Designing an antibody against a MerR family transcriptional regulator

The antibody covers a broad surface of its target, a MerR family transcriptional regulator from the Terrabacteria group. The site runs from an arginine-rich stretch of helix, loop and strand to a helical face that mixes nonpolar and charged side chains.

Target sequence: MREERRDEPLFMISVVARICDMHPQSIRLYERLGLIRPRYISKRRFFSEADIERLRQIRRLTQEMGVNLAGVEIIFSLLDKIDQLQQELEDVKAEHRRATGAFLLPASPDE

Starting antibody Fv: VH: EVQLVESGGGLVQPGGSLRLSCAASGYTIDLYIMNWVRQAPGKGLEWMGWIFPDGDDIIYADSVKGRFTFSLDTSKSTAYLQMNSLRAEDTAVYYCARQEKFGYLGYWGQGTLVTVSS VL: DIQMTQSPSSLSASVGDRVTITCKASQNIILSLAWYQQKPGKAPKALIYSASIRVSGVPYRFSGSGSGTDFTLTISSLQPEDFATYYCQQGSSPPFTFGQGTKVEIK

The predicted pose of the binder on its target:
Amino acid sequence: MREERRDEPLFMISVVARICDMHPQSIRLYERLGLIRPRYISKRRFFSEADIERLRQIRRLTQEMGVNLAGVEIIFSLLDKIDQLQQELEDVKAEHRRATGAFLLPASPDE
Amino acid sequence: EVQLVESGGGLVQPGGSLRLSCAASGYTIDLYIMNWVRQAPGKGLEWMGWIFPDGDDIIYADSVKGRFTFSLDTSKSTAYLQMNSLRAEDTAVYYCARQEKFGYLGYWGQGTLVTVSS
Amino acid sequence: DIQMTQSPSSLSASVGDRVTITCKASQNIILSLAWYQQKPGKAPKALIYSASIRVSGVPYRFSGSGSGTDFTLTISSLQPEDFATYYCQQGSSPPFTFGQGTKVEIK
């Protein structure tokens, strides 16, 4: 429920560019790379609060820490890999619980 | 579930024109870059270009630039490929494919065959 | 344009075999490499993105590795449904380009 409000497309690119201190063309490049995905309403880009947080992360990496864009791509792809490995670990744990024949309450980790 | 369905393929003579459709369902077409990829019989895959969800930001591969036009009709959830001045080397199965993060093509239509022959 | 070269162009294998397919990019694409499986008369199906990340629903026997210019797809124990043609694709910059394909056939 609360995360759905963070995903609402509320902000136009001109506002986001100013808030994040980014050139609109840089934001466009990040979209082409799949680092953010704004919603299009009447052919205009609208960004959510979650998109703004992602753009702030990109800004911190590039402007404050000196990471180039290739490095940003690597970082975000490795975060995806970590998420995938964590999910695979949870799947293996669930399979092991079923294989031992134990009738247990579901171990549903909060995410 | 996400589905893409191409239609409009067929037999056409050299110099002719044909319009392909890519009907999208299970997602909002105005959220993702749509790609067109073709595969000549017995050959590999050739990327032909993409169109952004706004319908205005388009890249064409050199092999089709000036002859092919991409467009979107978001009210019909459909992408279109207009092919003009067709040549024998345009004979292929034509796919639409939704672009995912990091530049991979996660969802593909079944393809539609275009045969350009006299 | 970035050329993608796969090796081998074809191979014969038995169910249960470990299969390795390589892909070389003509310039550094960092991690922007995807693998696809295509069966006759069907569209390609994405298996791996960002060199090593499995697409959701892809069996664990498929794994990818590599970075820069040299990439590998491994099938740890070949199953009957894995006989297909495999393509690598760079997603670093347009035009997106594919390897020529590797056909995996029943021995």

All structures and binding outcomes here come from computation, not from measurement. Residues are numbered sequentially along each chain, without a standard antibody scheme. Each candidate is made from the current lead and compared with it, beginning with the starting antibody.

1. Light-chain R54, in CDR-L2, forms a salt bridge with target E88 and a backbone hydrogen bond to Q84, and lies near the positive K81. What does R54N do? Prediction: The change is predicted to be tolerated, and the current lead stays. Asparagine keeps the bond to Q84. It gives up both an attraction and a repulsion, which may roughly cancel.

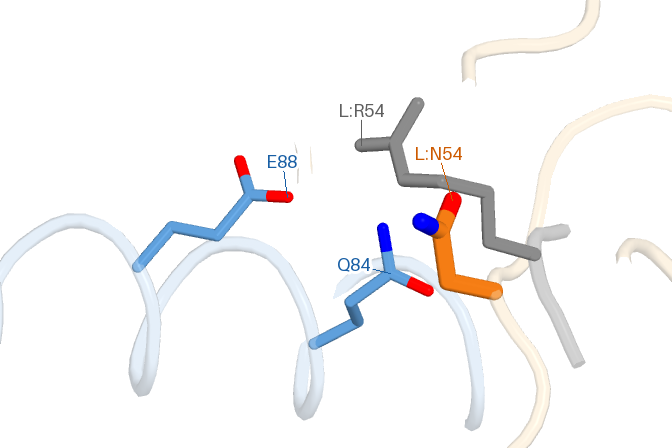
Light-chain R54N is shown with the old side chain in gray, the new one in orange, and target Q84 and E88 in blue. These views use one predicted model apiece and draw its polar contacts as dashes; a bond that most other predictions lack is treated as absent in the text.

2. Light-chain I30, in CDR-L1, rests against target A70 and I74. How does I30L fare? Prediction: Predicted binding is essentially unchanged, and the change is not kept. Leucine reaches the same residues, suggesting that this nonpolar patch accepts either branching pattern.

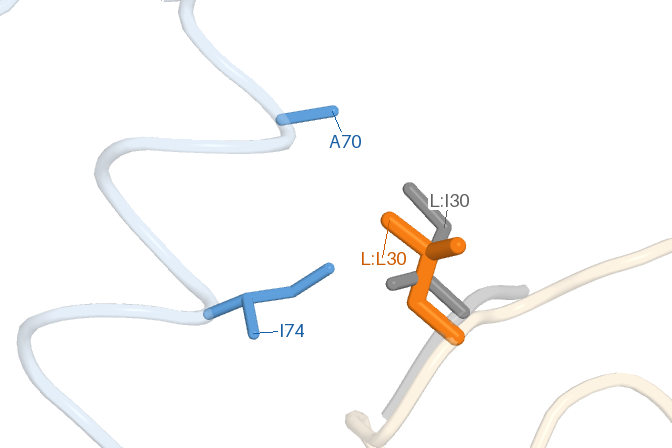
Light-chain I30L is shown beside target A70 and I74.

3. Heavy-chain D54, in CDR-H2, forms salt bridges with target R28 and R45 and touches Y40. What follows from D54W? Prediction: The candidate is expected to bind about as well as the current lead, which stays. Tryptophan lies against target Y40 and K43, and packing by its broad ring may make up for the lost salt bridges.

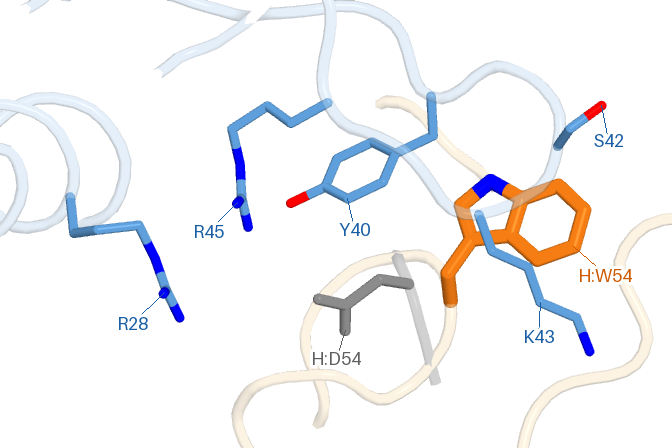
Heavy-chain D54W is shown among target R28, Y40, K43 and R45.

4. What happens when light-chain R54H replaces the arginine that contacts target Q84 and E88? Prediction: The candidate is predicted to bind more weakly and is set aside. It has no reliably modelled position on the target. Losing the E88 salt bridge is unlikely to be the whole reason, since asparagine loses it too.

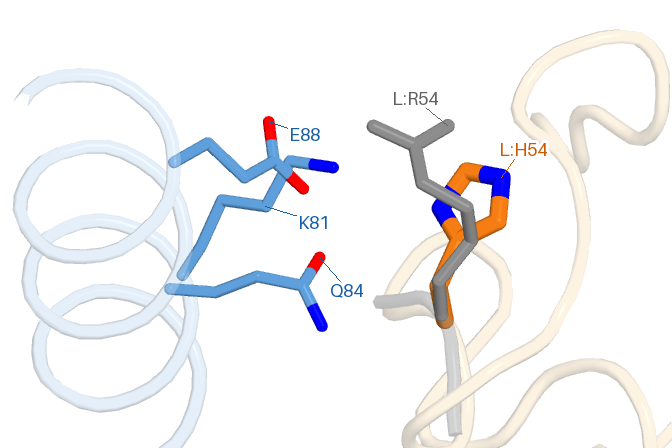
Light-chain R54H is shown with target K81, Q84 and E88.

5. Light-chain L31, in CDR-L1, leans on target I74. What is the effect of L31M? Prediction: Predicted binding is about the same, so leucine stays. Methionine also meets I74 and probably supplies a similar nonpolar surface, although heavy-chain D57 loses contact with target R28 elsewhere.

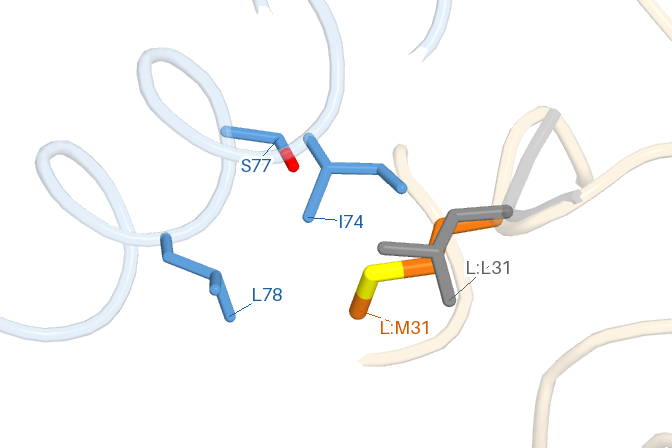
Light-chain L31M is shown near target I74, S77 and L78.

6. Heavy-chain F102, in CDR-H3, sits against target F76 and S77, and its backbone hydrogen bonds to that of target L33. How does F102L compare? Prediction: Predicted binding is greatly reduced, and phenylalanine is retained. The modelled complex is too uncertain to show new contacts. Leucine is also hydrophobic, so the size and flat shape of the ring may be what matter.

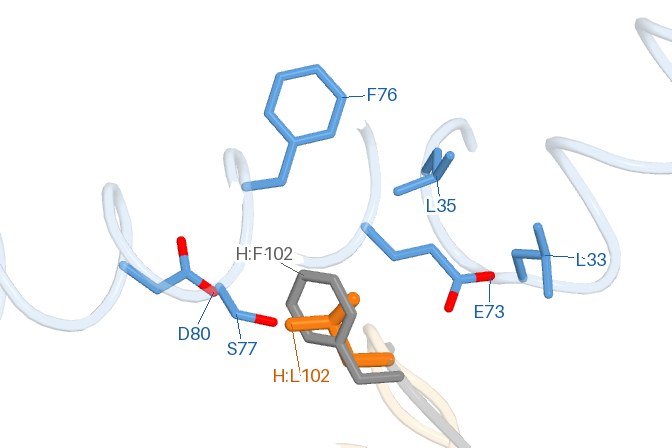
Heavy-chain F102L is shown with target L33, F76 and S77.

7. Light-chain R54Q puts a neutral amide where arginine pairs with target E88 and bonds to Q84. What results? Prediction: The change is predicted to diminish binding and is dropped. No dependable arrangement emerges, and the contacts do not explain why glutamine fares worse than the shorter asparagine.

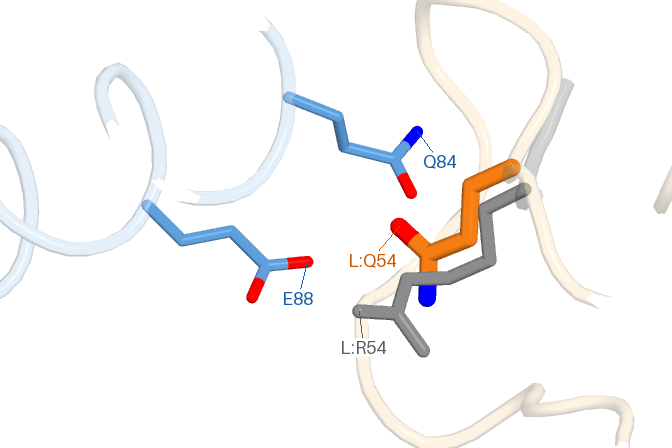
Light-chain R54Q is shown beside target Q84 and E88.

8. Heavy-chain F102H exchanges the ring lying against target F76 and S77 for another aromatic ring. How does binding respond? Prediction: The candidate is expected to be a much weaker binder and is discarded. Its placement is uncertain. Histidine is smaller and more polar than phenylalanine, so aromatic character alone appears insufficient.

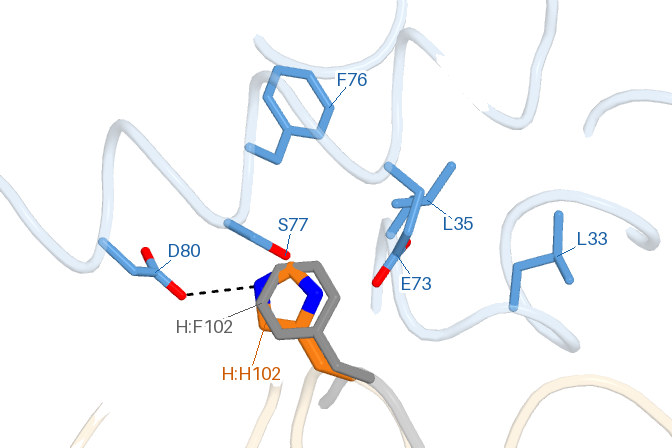
Heavy-chain F102H is shown among target L33, F76 and S77.

9. Light-chain I53, in CDR-L2, contacts target D80 and K81. What does I53M do? Prediction: The change is predicted to be severely damaging, and the current lead stands. New contacts cannot be assigned with confidence. One possibility is that the longer, more flexible methionine fits poorly against the helix.

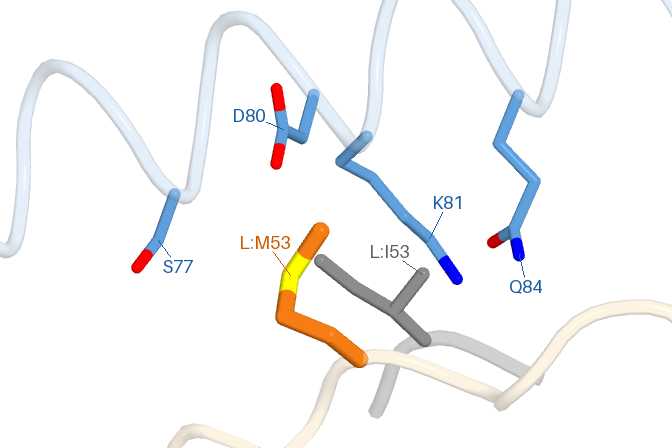
Light-chain I53M is shown with target S77, D80, K81 and Q84.

10. Light-chain S50, in CDR-L2, only grazes target S77. How does S50D fare? Prediction: The candidate is predicted to bind far more weakly, so serine stays. There is no trustworthy model of the complex, but aspartate may bring negative charge too near target E73, or be costly to shield from water.

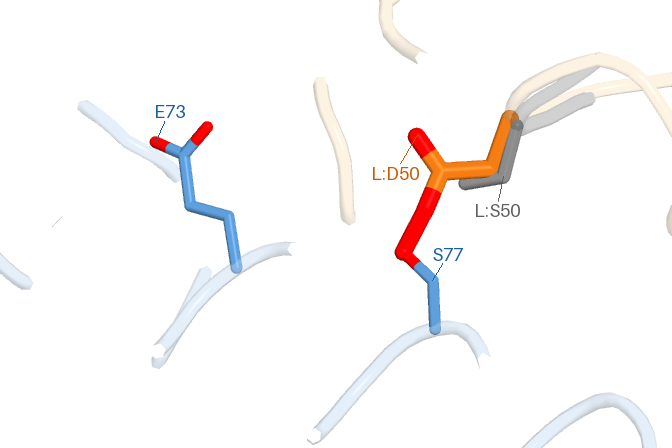
Light-chain S50D is shown near target E73 and S77.

11. Heavy-chain Y32, in CDR-H1, lies against target R37. What is the effect of Y32Q? Prediction: Predicted binding is improved, and this candidate becomes the current lead. Glutamine merely brushes target R37 and P38. Elsewhere, heavy-chain D30 gains a salt bridge with target R39 and heavy-chain T74 meets target K43, while heavy-chain L31 and D57 let go of target R39 and R28, respectively. Removing the bulky ring may allow the heavy chain to settle more favorably.

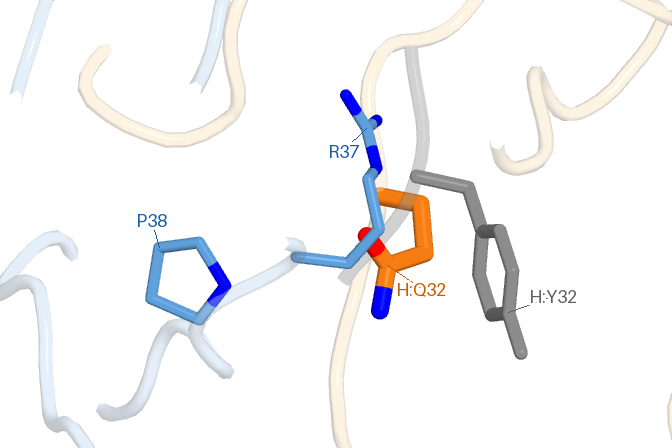
Heavy-chain Y32Q is shown beside target R37 and P38.

12. Light-chain I53 now touches target D80, K81 and Q84. What follows from I53P? Prediction: The change is predicted to boost binding and is carried forward. Proline rests on K81, and light-chain Y49 gains packing against target D80. Heavy-chain Q32 and F102 gain hydrogen bonds to the target backbone at P38 and G34, respectively, while light-chain I30 loses target A70. Unlike methionine, proline is compact and restricts the backbone, which may hold the loop in a suitable shape.

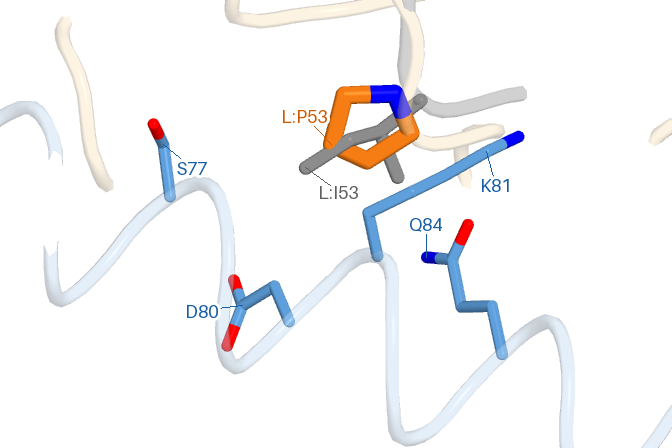
Light-chain I53P is shown with target S77, D80, K81 and Q84.

13. Heavy-chain F102 still contacts target F76 and S77, with its backbone now bonded to target G34. How does F102V compare? Prediction: The change is predicted to diminish binding sharply and is not kept. The antibody cannot be placed reliably. Valine is probably too short to fill the space the ring occupies.

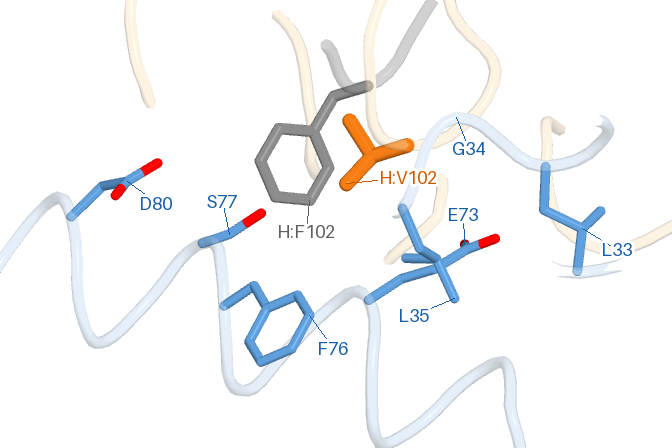
Heavy-chain F102V is shown among target G34, F76 and S77.

14. Heavy-chain Q32 hydrogen bonds to the backbone of target P38. What happens when Q32Y restores the starting residue? Prediction: The candidate is expected to be a far weaker binder, so glutamine stays. No clear binding arrangement emerges. Tyrosine may be too bulky for the way the current lead sits on this target loop.

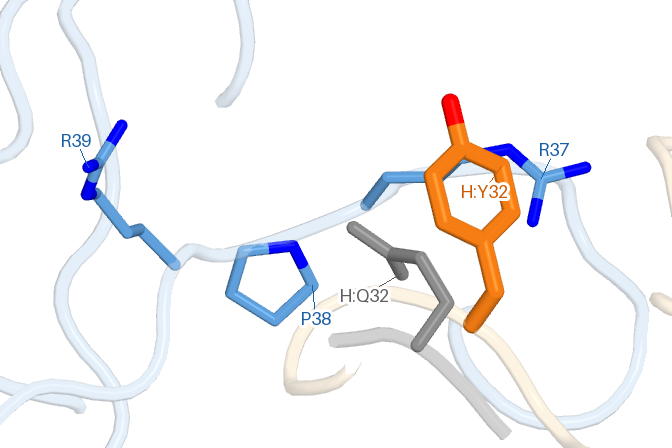
Heavy-chain Q32Y is shown near target R37, P38 and R39.

15. Heavy-chain E100, in CDR-H3, forms a salt bridge with target R37. What does E100M do? Prediction: Predicted binding is reduced, and glutamate is retained. Methionine hardly reaches R37, although heavy-chain W50 gains contact with target R32. That packing apparently does not repay the loss of the charge pair.

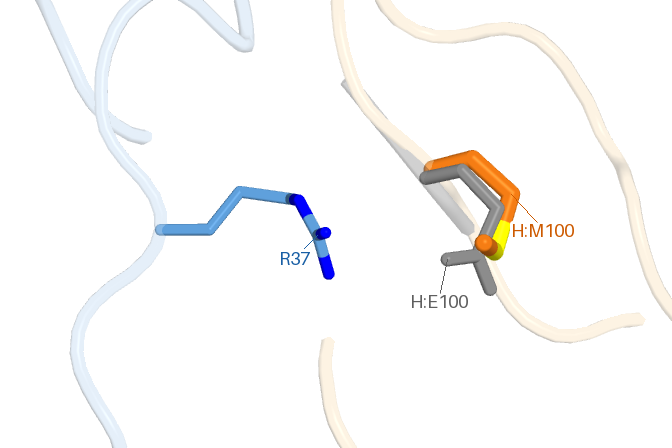
Heavy-chain E100M is shown beside target R37.

16. Heavy-chain P53, in CDR-H2, rests on target Y40. How does P53V fare? Prediction: The candidate is predicted to bind more weakly and is set aside. Valine still meets Y40, but heavy-chain D54 no longer does, and heavy-chain F102 loses its bond to target G34. New links from heavy-chain D56 to target R28 and heavy-chain Q99 to target R37 seem not to compensate. Proline's rigidity may help position its neighbors.

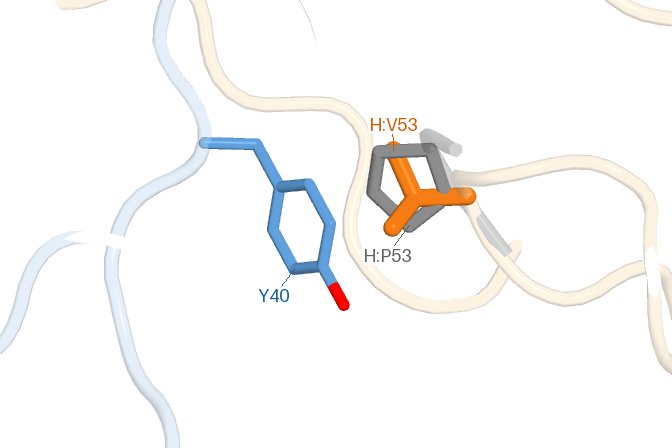
Heavy-chain P53V is shown with target Y40.

17. Heavy-chain G103, in CDR-H3, has no consistent contact with the target. What is the effect of G103R? Prediction: The change is predicted to be advantageous and joins the current lead. Arginine lies against target L33, hydrogen bonds to its backbone and forms a salt bridge with target E73. Heavy-chain K101 trades its salt bridge with target D80 for packing against I36 and R37, near the target's positive R54. Hydrogen bonds from heavy-chain Q32 to target P38 and light-chain Y49 to target Q84 also disappear. The long, charged side chain probably outweighs these costs by linking both parts of the site.

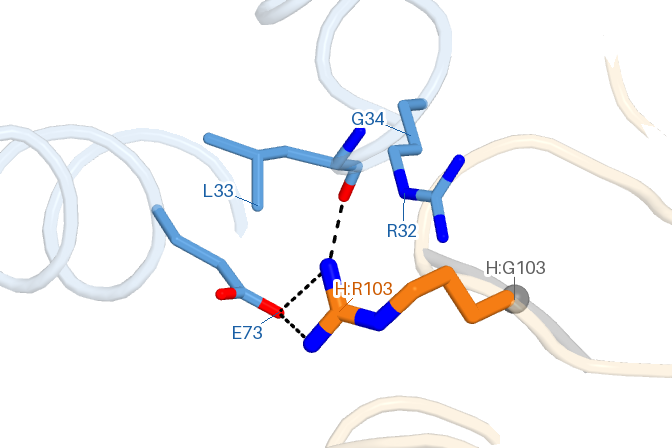
Heavy-chain G103R is shown among target R32, L33, G34 and E73.

18. Heavy-chain Q32 now makes only glancing contact with target R37, P38 and R39. What does Q32Y do in this setting? Prediction: The change is predicted to be severely damaging, and the current lead stands. The modelled complex is again unreliable. Since the bond to P38 is already absent, glutamine's advantage more plausibly lies in its slimmer, more flexible shape.

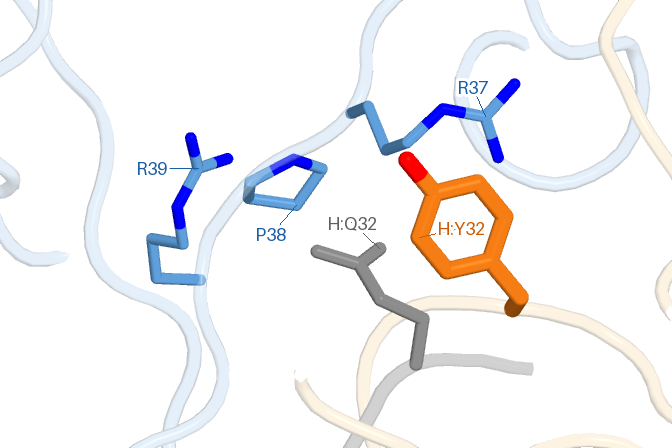
Heavy-chain Q32Y is shown with target R37, P38 and R39.

The best design overall is candidate 17, which carries heavy-chain Y32Q+G103R and light-chain I53P. It is predicted to bind far more tightly than the starting antibody, and its interface is modelled with confidence.

Final antibody Fv: VH: EVQLVESGGGLVQPGGSLRLSCAASGYTIDLQIMNWVRQAPGKGLEWMGWIFPDGDDIIYADSVKGRFTFSLDTSKSTAYLQMNSLRAEDTAVYYCARQEKFRYLGYWGQGTLVTVSS VL: DIQMTQSPSSLSASVGDRVTITCKASQNIILSLAWYQQKPGKAPKALIYSASPRVSGVPYRFSGSGSGTDFTLTISSLQPEDFATYYCQQGSSPPFTFGQGTKVEIK

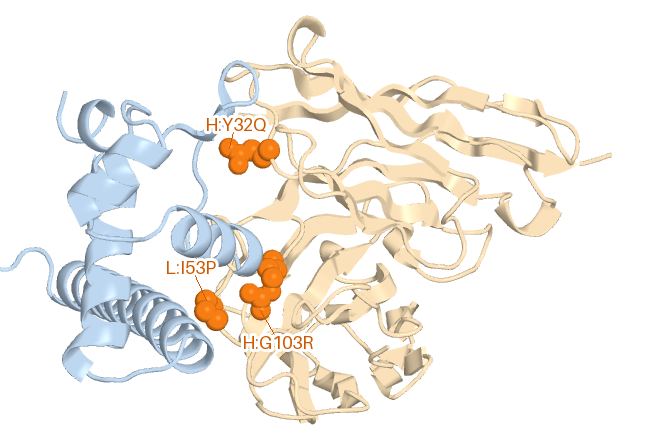
The final complex is shown with the target in pale blue, the antibody in pale orange, and side chains that differ from the start as orange spheres.

At the center of the site, the predictions favor a CDR-H3 that combines a large nonpolar ring with complementary charges. Heavy-chain F102 lies against target E73, F76 and S77, while heavy-chain E100 pairs with target R37 and heavy-chain R103 with target E73. Leucine, histidine and valine at heavy-chain 102 all carry a large predicted cost, and methionine at heavy-chain 100 is also disfavored.

On the arginine-rich side, the predictions favor glutamine over the bulkier tyrosine at heavy-chain 32, and proline over valine at heavy-chain 53, against target Y40. Heavy-chain D30, D54 and D57 meet target arginines, although tryptophan can stand in for D54.

Along the helical face, the predictions favor a compact proline at light-chain 53, beside target K81, and accept each of the nonpolar side chains tried at light-chain 30 and 31, over target I74. Arginine and asparagine serve about equally at light-chain 54. The light-chain choices they argue against are histidine or glutamine at 54, methionine at 53, and aspartate in place of the small, neutral serine at 50.